# Mutating a nanobody against UPF0235 protein F2790_03570

The target is F2790_03570, a UPF0235 protein from Actinomycetes; the sequence used may be one domain of it.

Target sequence: MPRTSLLTTNPESLGTSPASAVRITVHVHPGSKSPGVGGSYDGQLIVRVRERAVDGSATDAVTASLATAFSVTQRSVVCIRGAISRTKTFEIEGDDITLGAALAQLLQ

The site spans the target's strand from Val22 to Thr25, a turn at Asp42 and Gly43, and a helical stretch from Asp96 to Leu107. The binder is a 116-residue nanobody, numbered sequentially along its chain.

Starting sequence: EVQLVESGGGLVQAGGSLRLSCAASGSTSGITHMGWYRQAPGKQRVVVASITSGGSTIYSNSVKGRFTISRDNAKNTVYLQMNSLKPEDTAVYYCWLIQSSGRFYWGQGTQVTVSS

Structure prediction before any mutation:
């Protein structure tokens, strides 16, 4: 079950804002049997992927996982740094209030 | 690494006011966003307000007109002036920030309790 269902039911997570983007740095755990998004490490969102290398296929997997977690389309999620690194930076386009709410829910 | 320390929470009667403060220390360069989340008992953590380094602000609908966010860039400090407080504003309020690197941090929170 995607975690995004929790982000759309709280009235306080809904606000008026223009379309924008936020930068989010992730720390990738490759070779995971339990893929998903959640938790943090030194200001980085933890993303677990099945892919064993941190190459382009891992970046595509992280992109898909972030799109689901932030309730945006994959086109809205762009890796801007670290395409072959465990530490990757993404720009995520969307409503600032919704993106902030998603980030708050994903961080423990 | 960045550390955030909130202060200014407490018990206040409905209709009252509080001012929250949050100071960032450590590796604080490049802070693009600062803001506040809150978490009421048994509820999800939700956005309250944010402010950019250039001063652009965003508020949740539930607090517009009652709360004002501001920041002092020289002190790496964000403030939340909370007026016309209601019992439904009772929550733990968390300060947060995002750096231009995409790294983000939040504090341990400060309790605000609004009695009727």
């Amino acid at each position: 079950m995607p975690r995004t269902s929790l982000l759309t039911t709280n009235p306080e997570s809904l606000g008026t804002s223009p379309a924008s983007a936020v930068r989010i740095t992730v720390h990738v755990h490759p070779g995971s049997k339990s893929p998903g998004v959640g938790g943090s490490y030194d200001g980085q969102l933890i993303v677990r992927v099945r892919e064993r290398a941190v190459d382009g296929s891992a970046t595509d997997a992280v992109t898909a996982s972030l799109a689901t977690a932030f309730s945006v389309t994959q086109r809205s999620v762009v890796c801007i740094r670290g395409a072959i690194s465990r530490t990757k930076t993404f720009e995520i386009e969307g409503d600032d209030i919704t993106l902030g709410a998603a980030l708050a829910q994903l961080l423990q | 690494e960045v550390q955030l320390v909130e202060s200014g929470g407490g018990l206040v009667q409905a209709g009252g006011s509080l001012r929250l403060s949050c100071a960032a220390s450590g590796s604080t360069s490049g802070i693009t966003h600062m803001g506040w989340y809150r978490q009421a008992p048994g509820k999800q953590r939700v956005v309250v307000a944010s402010i950019t380094s250039g001063g652009s602000t965003i508020y949740s609908n539930s607090v517009k007109g009652r709360f004002t966010i501001s920041r002092d860039n020289a002190k790496n400090t964000v403030y939340l002036q909370m007026n016309s407080l209601k019992p439904e504003d009772t929550a733990v309020y968390y300060c947060w920030l995002i750096q231009s690197s995409g790294r983000f941090y939040w504090g341990q929170g400060t309790q605000v309790t609004v009695s009727s």

All structures and binding effects here are model predictions, and experiments might show otherwise.

## 1. G102V, R103E, F104L

Predicted affinity for the G102V/R103E/F104L variant stays about the same, so the start remains the running best. In CDR3, Val102 trades a backbone hydrogen bond with target Thr25 for packing on Ile24. Glu103 loses arginine's salt bridge to target Asp42, and Leu104 leaves target Gly43 for the helix. The binder docks differently, which may offset these losses.

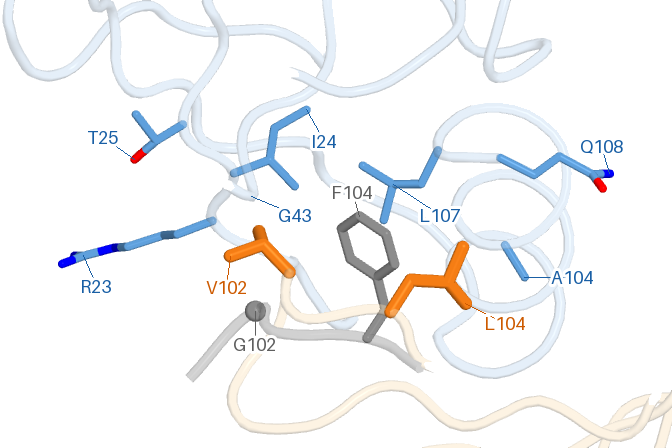
F104L and G102V near target Ile24 and Leu107, with the old binder overlaid on the new pose (old side chains gray, new orange, target blue). These views use one predicted model apiece and draw its polar contacts as dashes; some don't hold up in repeat predictions, and the text doesn't count them.

## 2. G102D, F104Y

The G102D/F104Y variant is predicted to bind more weakly than the running best. In a different pose, Asp102 hydrogen-bonds to target Thr25, but Tyr104 touches only target Leu107. Phenylalanine also reached target Ile24, Leu45 and Leu103, a greasy patch that may not suit a hydroxyl.

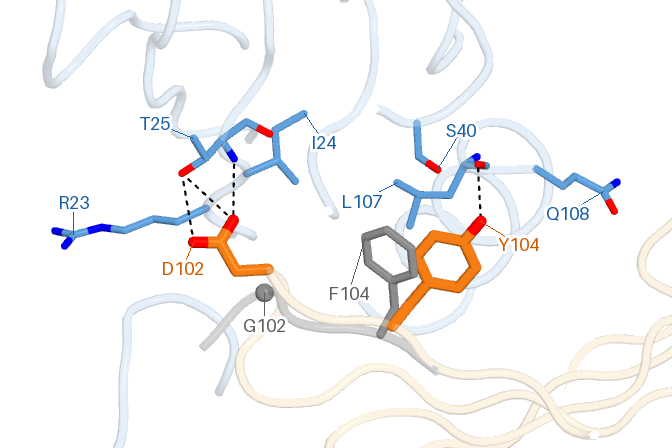
F104Y and G102D near target Thr25 and Leu107, with the old binder overlaid on the new pose.

## 3. I98V, R103T, F104T

For I98V/R103T/F104T, the predicted verdict is a greatly impaired binder. No reliable pose emerges. Binder Ile98 only grazed the target, so the likelier costs are Arg103's salt bridge and Phe104's broad packing, which short threonines can hardly replace.

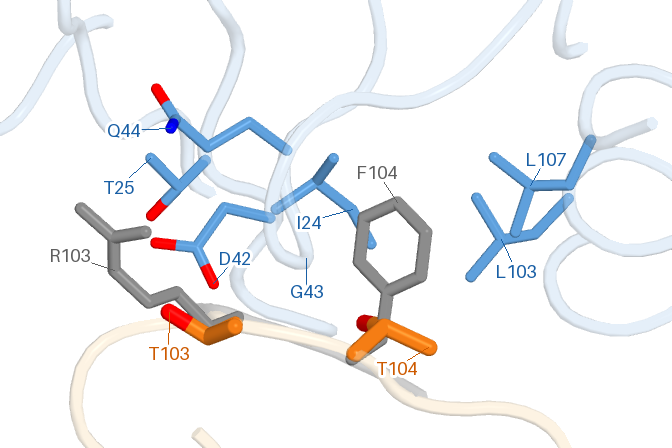
F104T and R103T overlaid on the earlier pose, near target Asp42, Gly43 and Leu107.

## 4. I98L, Y105K

The I98L and Y105K mutations greatly boost predicted affinity, giving a new running best. In CDR3, Leu98 packs on target Leu103, whereas isoleucine only brushed target Val22 and Arg23. Lys105 makes no steady contact, giving up tyrosine's hydrogen bond to target Asp42. The pose shifts: some framework packing goes, while binder His33, Thr52 and Ser56 engage target Asp96 and Ile97. Neither mutation can be credited alone.

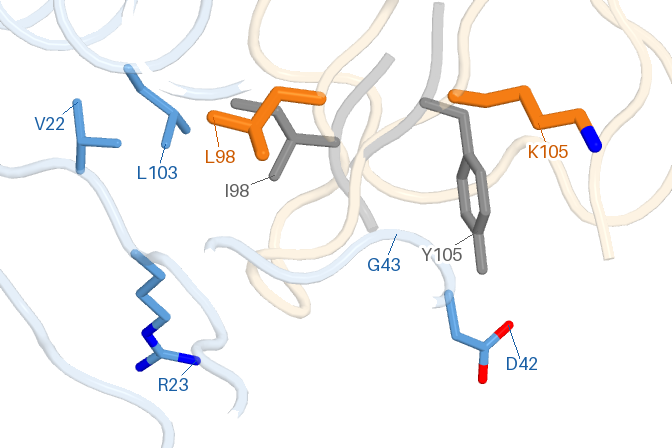
I98L and Y105K near target Arg23, Asp42 and Leu103.

## 5. S50G, L98I

Predicted affinity for the S50G/L98I variant goes down. Position 50 in CDR2 hardly touches the target either way. Ile98 still packs on target Leu103 and adds Gly100, while binder His33 gains packing on target Ile97 and CDR2 reaches target Leu7 and Asn10. These contacts do not explain the decline.

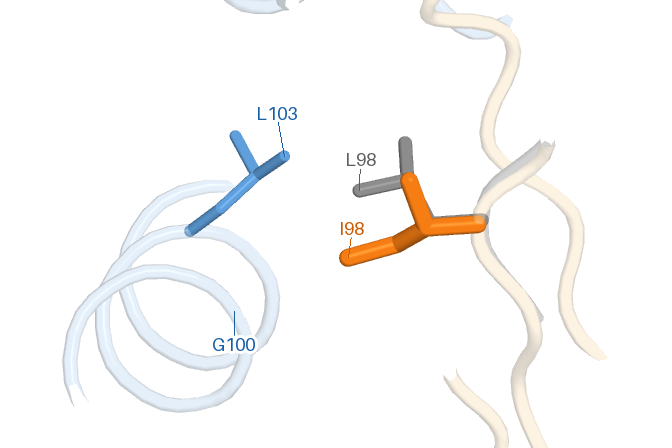
L98I near target Gly100 and Leu103, with the old binder overlaid on the new pose.

## 6. S50G, F104M

The S50G/F104M variant is predicted to bind more strongly and becomes the running best. Met104 keeps the backbone bond to target Gly43 and packing on Leu107, exchanging side-chain contacts with target Ser40, Gly43 and Gln44 for Leu103 and Ala104. Its flexible, nonpolar chain plausibly suits the helix. The His33 and CDR2 gains of step 5 recur, suggesting that they follow Gly50.

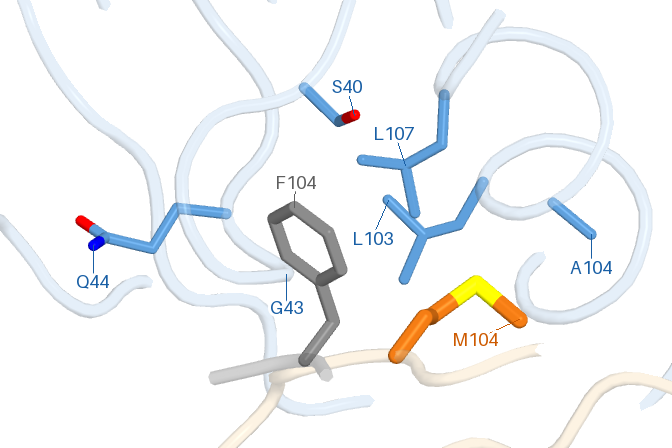
F104M near target Gly43, Leu103, Ala104 and Leu107.

## 7. L98F, G102S

For L98F/G102S, the predicted verdict is an impaired binder. Phe98 covers more of the target helix than leucine, and Ser102 bonds to the backbone of target Thr25. However, glycine's backbone-to-backbone bond disappears, as do hydrogen bonds from binder Ser101 and Arg45. The added bulk may displace CDR3.

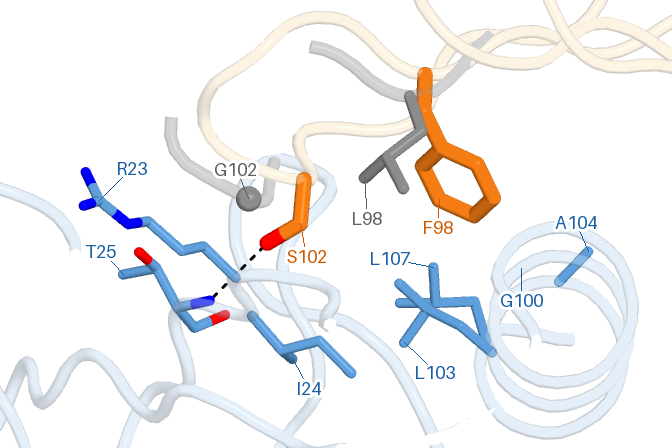
G102S and L98F near target Thr25, Leu103 and Leu107.

## 8. S56V, I58L

The S56V and I58L mutations compromise predicted affinity. Val56 packs on target Ile97 as serine did. Leu58 keeps that same partner and adds target Thr98, but loses isoleucine's contacts with target Leu7, Thr8, Thr9 and Ala101. CDR2's backbone bonds to target Thr8 and Asn10 also go, with apparently little to compensate.

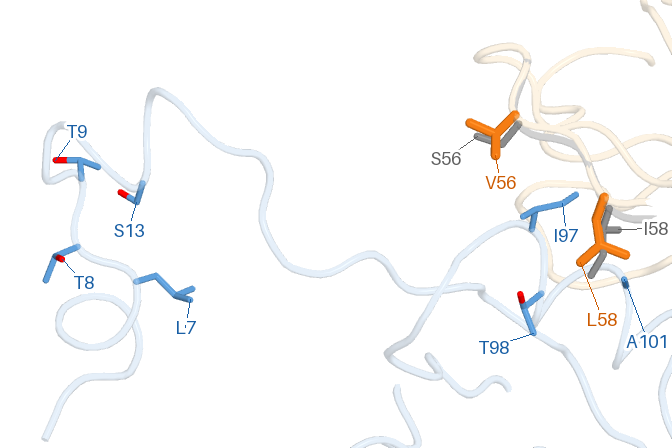
I58L and S56V near target Leu7, Thr8 and Ile97.

## 9. S56I, R103K

Predicted affinity for the S56I/R103K variant falls sharply, and its placement is uncertain. Lysine keeps the charge but may not reproduce the way arginine's flat tip packs and bonds around target Asp42. Ile56 could also crowd target Ile97.

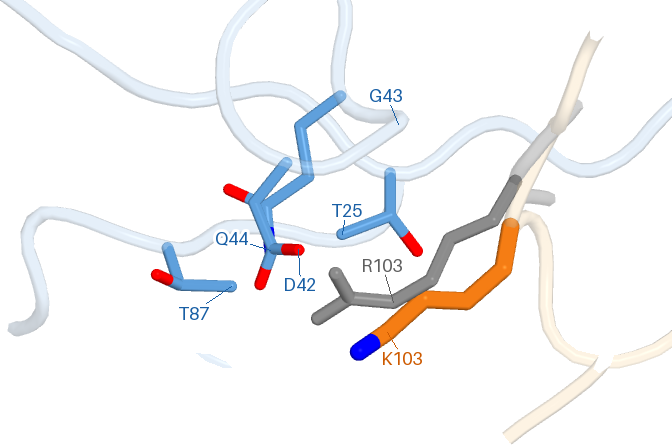
R103K near target Thr25, Asp42 and Gln44.

## 10. S101I, R103N

The S101I/R103N variant is predicted to bind far more weakly than the running best. Ile101 loses serine's backbone bond to target Thr25, and Asn103 retains none of arginine's contacts. Binder Gly102 and Met104 also lose their backbone bonds, suggesting that CDR3 peels away.

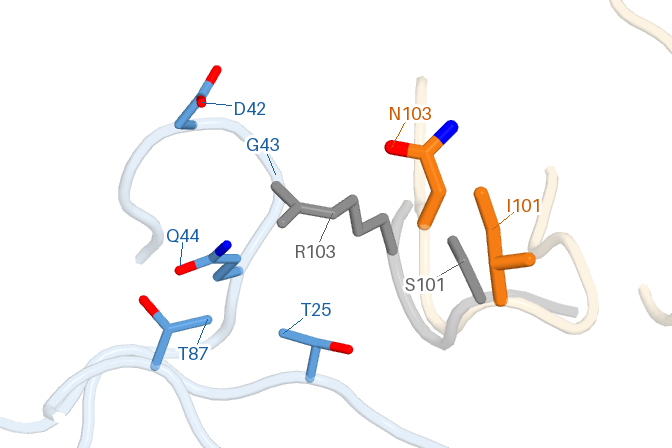
R103N and S101I near target Thr25, Asp42 and Gly43.

## 11. Y59L, L98T

For Y59L/L98T, the predicted verdict is a severely impaired binder. The model cannot place it reliably. Binder Tyr59 bonded to target Thr8 through its backbone, which leucine could also do, so the likelier cost is replacing Leu98 with a small polar residue against target Leu103.

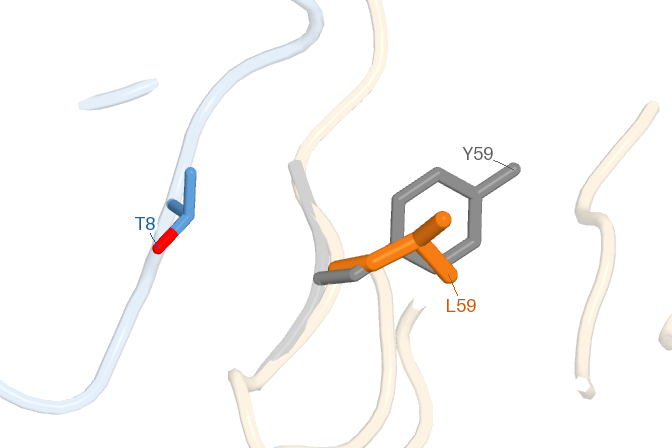
Y59L overlaid on the earlier pose, near target Thr8.

## 12. G50D, S100I, R103F

The G50D, S100I and R103F mutations severely compromise predicted affinity, leaving no dependable pose. Asp50 puts charge near nonpolar target Ile97, Ile100 adds bulk beside target Arg23, and Phe103 cannot form the salt bridge to target Asp42. Any of these could contribute.

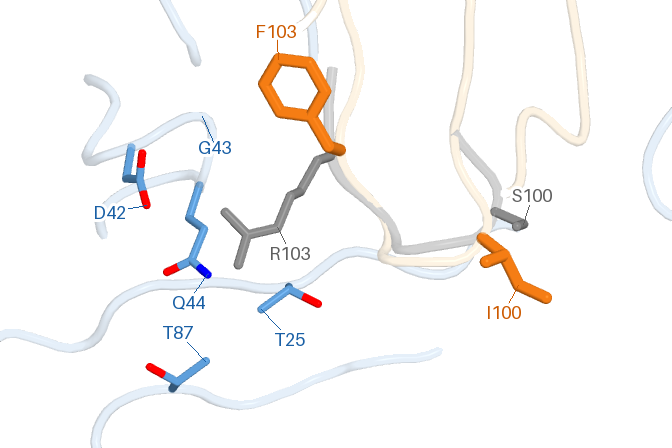
R103F and S100I near target Thr25, Asp42 and Gln44.

## 13. H33F, I58T, R103W

Predicted affinity for the H33F/I58T/R103W variant goes up, making it the running best. In CDR1, Phe33 gives up histidine's hydrogen bond to target Asp96 and packs on Ile97 and Gly100. Thr58 keeps only target Ile97. Trp103 forfeits the salt bridge but retains target Thr25, Gly43 and Gln44 and reaches Thr87, so its broad ring may substitute packing for charge.

The pose shifts, bringing binder Thr32 onto target Val22 and framework Tyr37 and Val47 to target Gln108. The gain belongs to the combination.

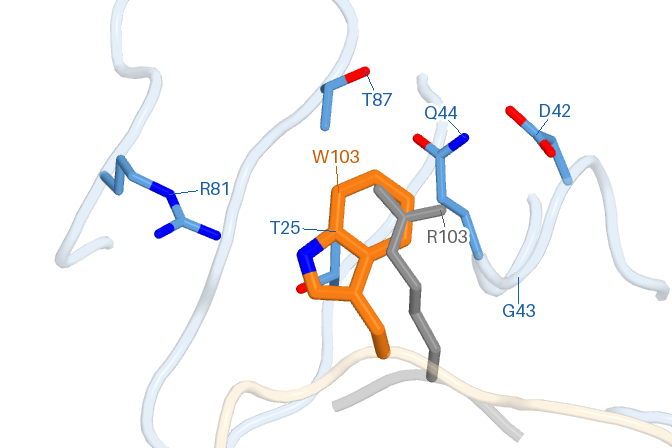
R103W near target Thr25, Gln44 and Thr87.

## 14. G102V, M104V

The G102V/M104V variant is predicted to bind far more weakly than the running best, with no settled pose. Val102, tolerated in step 1's different pose, may here disturb glycine's backbone bonds to target Thr25. Val104 is probably too short to span target Gly43 and Leu107 as methionine does.

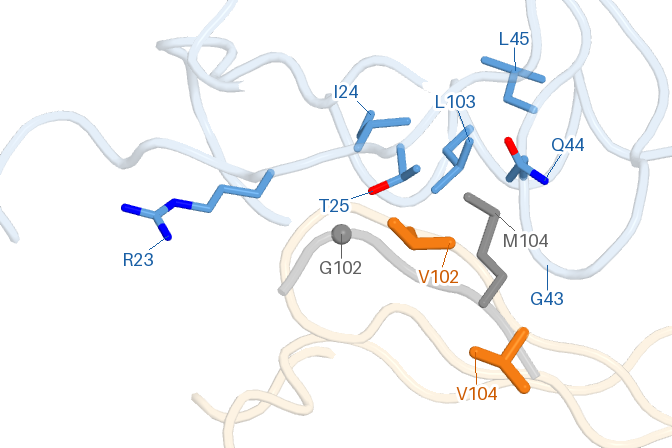
M104V and G102V overlaid on the earlier pose, near target Thr25, Gly43 and Leu103.

## 15. T57P, S100V

For T57P/S100V, the predicted verdict is a heavily impaired binder. Its pose is unresolved. The original residues only graze target Ile97 and Arg23, respectively, so contacts explain little; proline or branched valine may distort the loops.

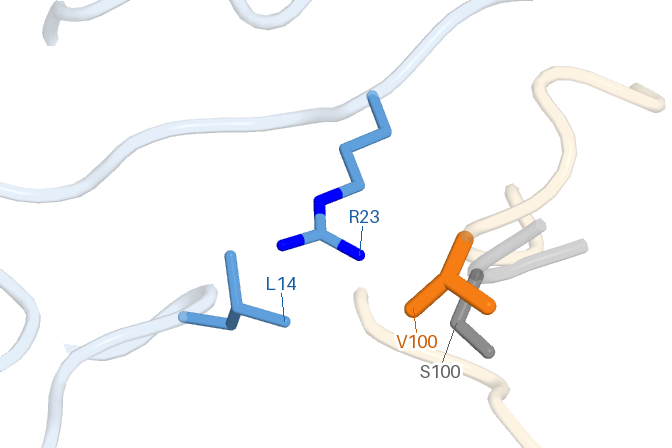
S100V near target Leu14 and Arg23.

## 16. F33N, M104F

The F33N and M104F mutations sharply reduce predicted affinity, and no convincing pose forms. Polar Asn33 removes the ring that covered target Ile97 and Gly100. Phe104 served in earlier designs, but may fit the shifted pose less well than methionine.

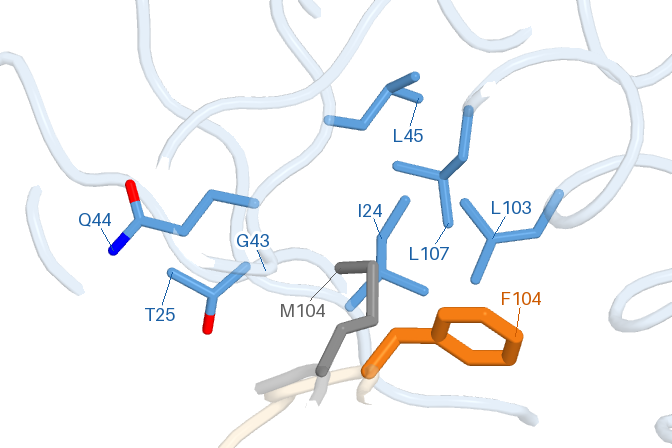
M104F near target Ile24, Gly43 and Leu107.

## 17. T32N, S100D, G102A

Predicted affinity for the T32N/S100D/G102A variant drops steeply, with no trustworthy pose. Asn32 lacks threonine's methyl for packing on target Val22, and Ala102 may strain the backbone pairing with target Thr25. Any attraction between Asp100 and target Arg23 appears insufficient.

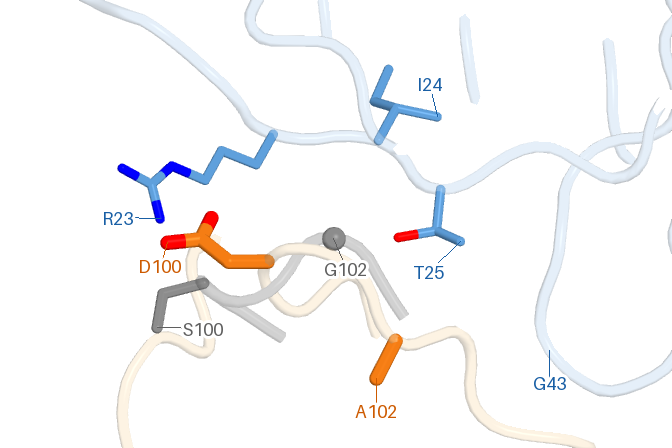
G102A and S100D overlaid on the earlier pose, near target Arg23 and Thr25.

## 18. T52K, L98Y, M104T

The T52K/L98Y/M104T variant is predicted to bind far more weakly than the running best and cannot be placed with confidence. Lys52 replaces a compact contact on target Asp96 and Ile97. Tyr98 and Thr104 both bring hydroxyls toward target Leu103, plausibly spoiling its nonpolar packing.

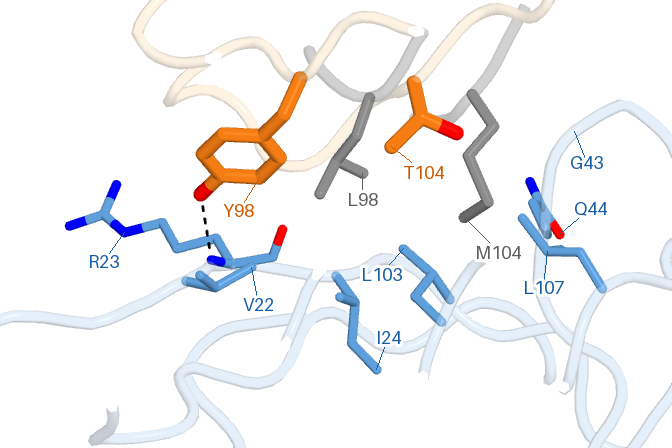
M104T and L98Y near target Gly43, Leu103 and Leu107.

## What the target wants

The best design overall comes from step 13 and carries H33F, S50G, I58T, I98L, R103W, F104M and Y105K. It is predicted to bind far better than the start, with a confidently modelled interface.

Final sequence: EVQLVESGGGLVQAGGSLRLSCAASGSTSGITFMGWYRQAPGKQRVVVAGITSGGSTTYSNSVKGRFTISRDNAKNTVYLQMNSLKPEDTAVYYCWLLQSSGWMKWGQGTQVTVSS

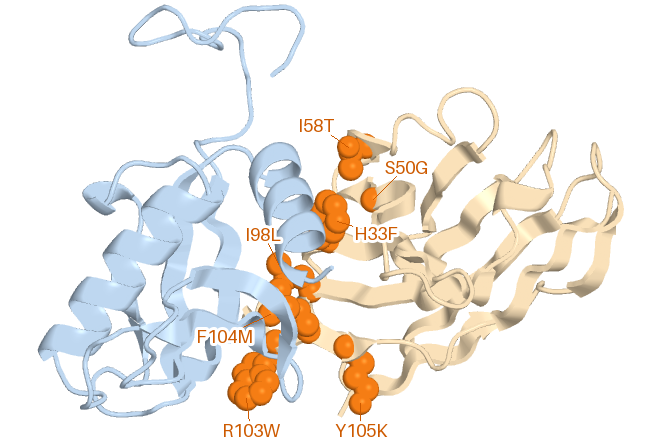
The final complex, with the target pale blue, the binder pale orange and side chains that differ from the start as orange spheres.

The predictions favor nonpolar cover for the target helix. Binder Leu98 and Met104 meet target Leu103, Met104 joins Trp96 and Trp106 on target Leu107, and Phe33, Thr52, Ser56 and Thr58 gather around target Ile97. Framework Tyr37, Arg45 and Val47 add hydrogen bonds at the helix end.

They also favor backbone pairing of binder Gly102 with target Thr25 and of Met104 with target Gly43. Between them, position 103 does best with a long, flat-ended side chain, arginine or tryptophan; the salt bridge appears dispensable.

The predictions disfavor short or polar residues at binder positions 98 and 104, aromatics at 98, and replacing Gly102 or Ser100 in this pose. Because these mutations came in combinations, each individual preference remains an inference.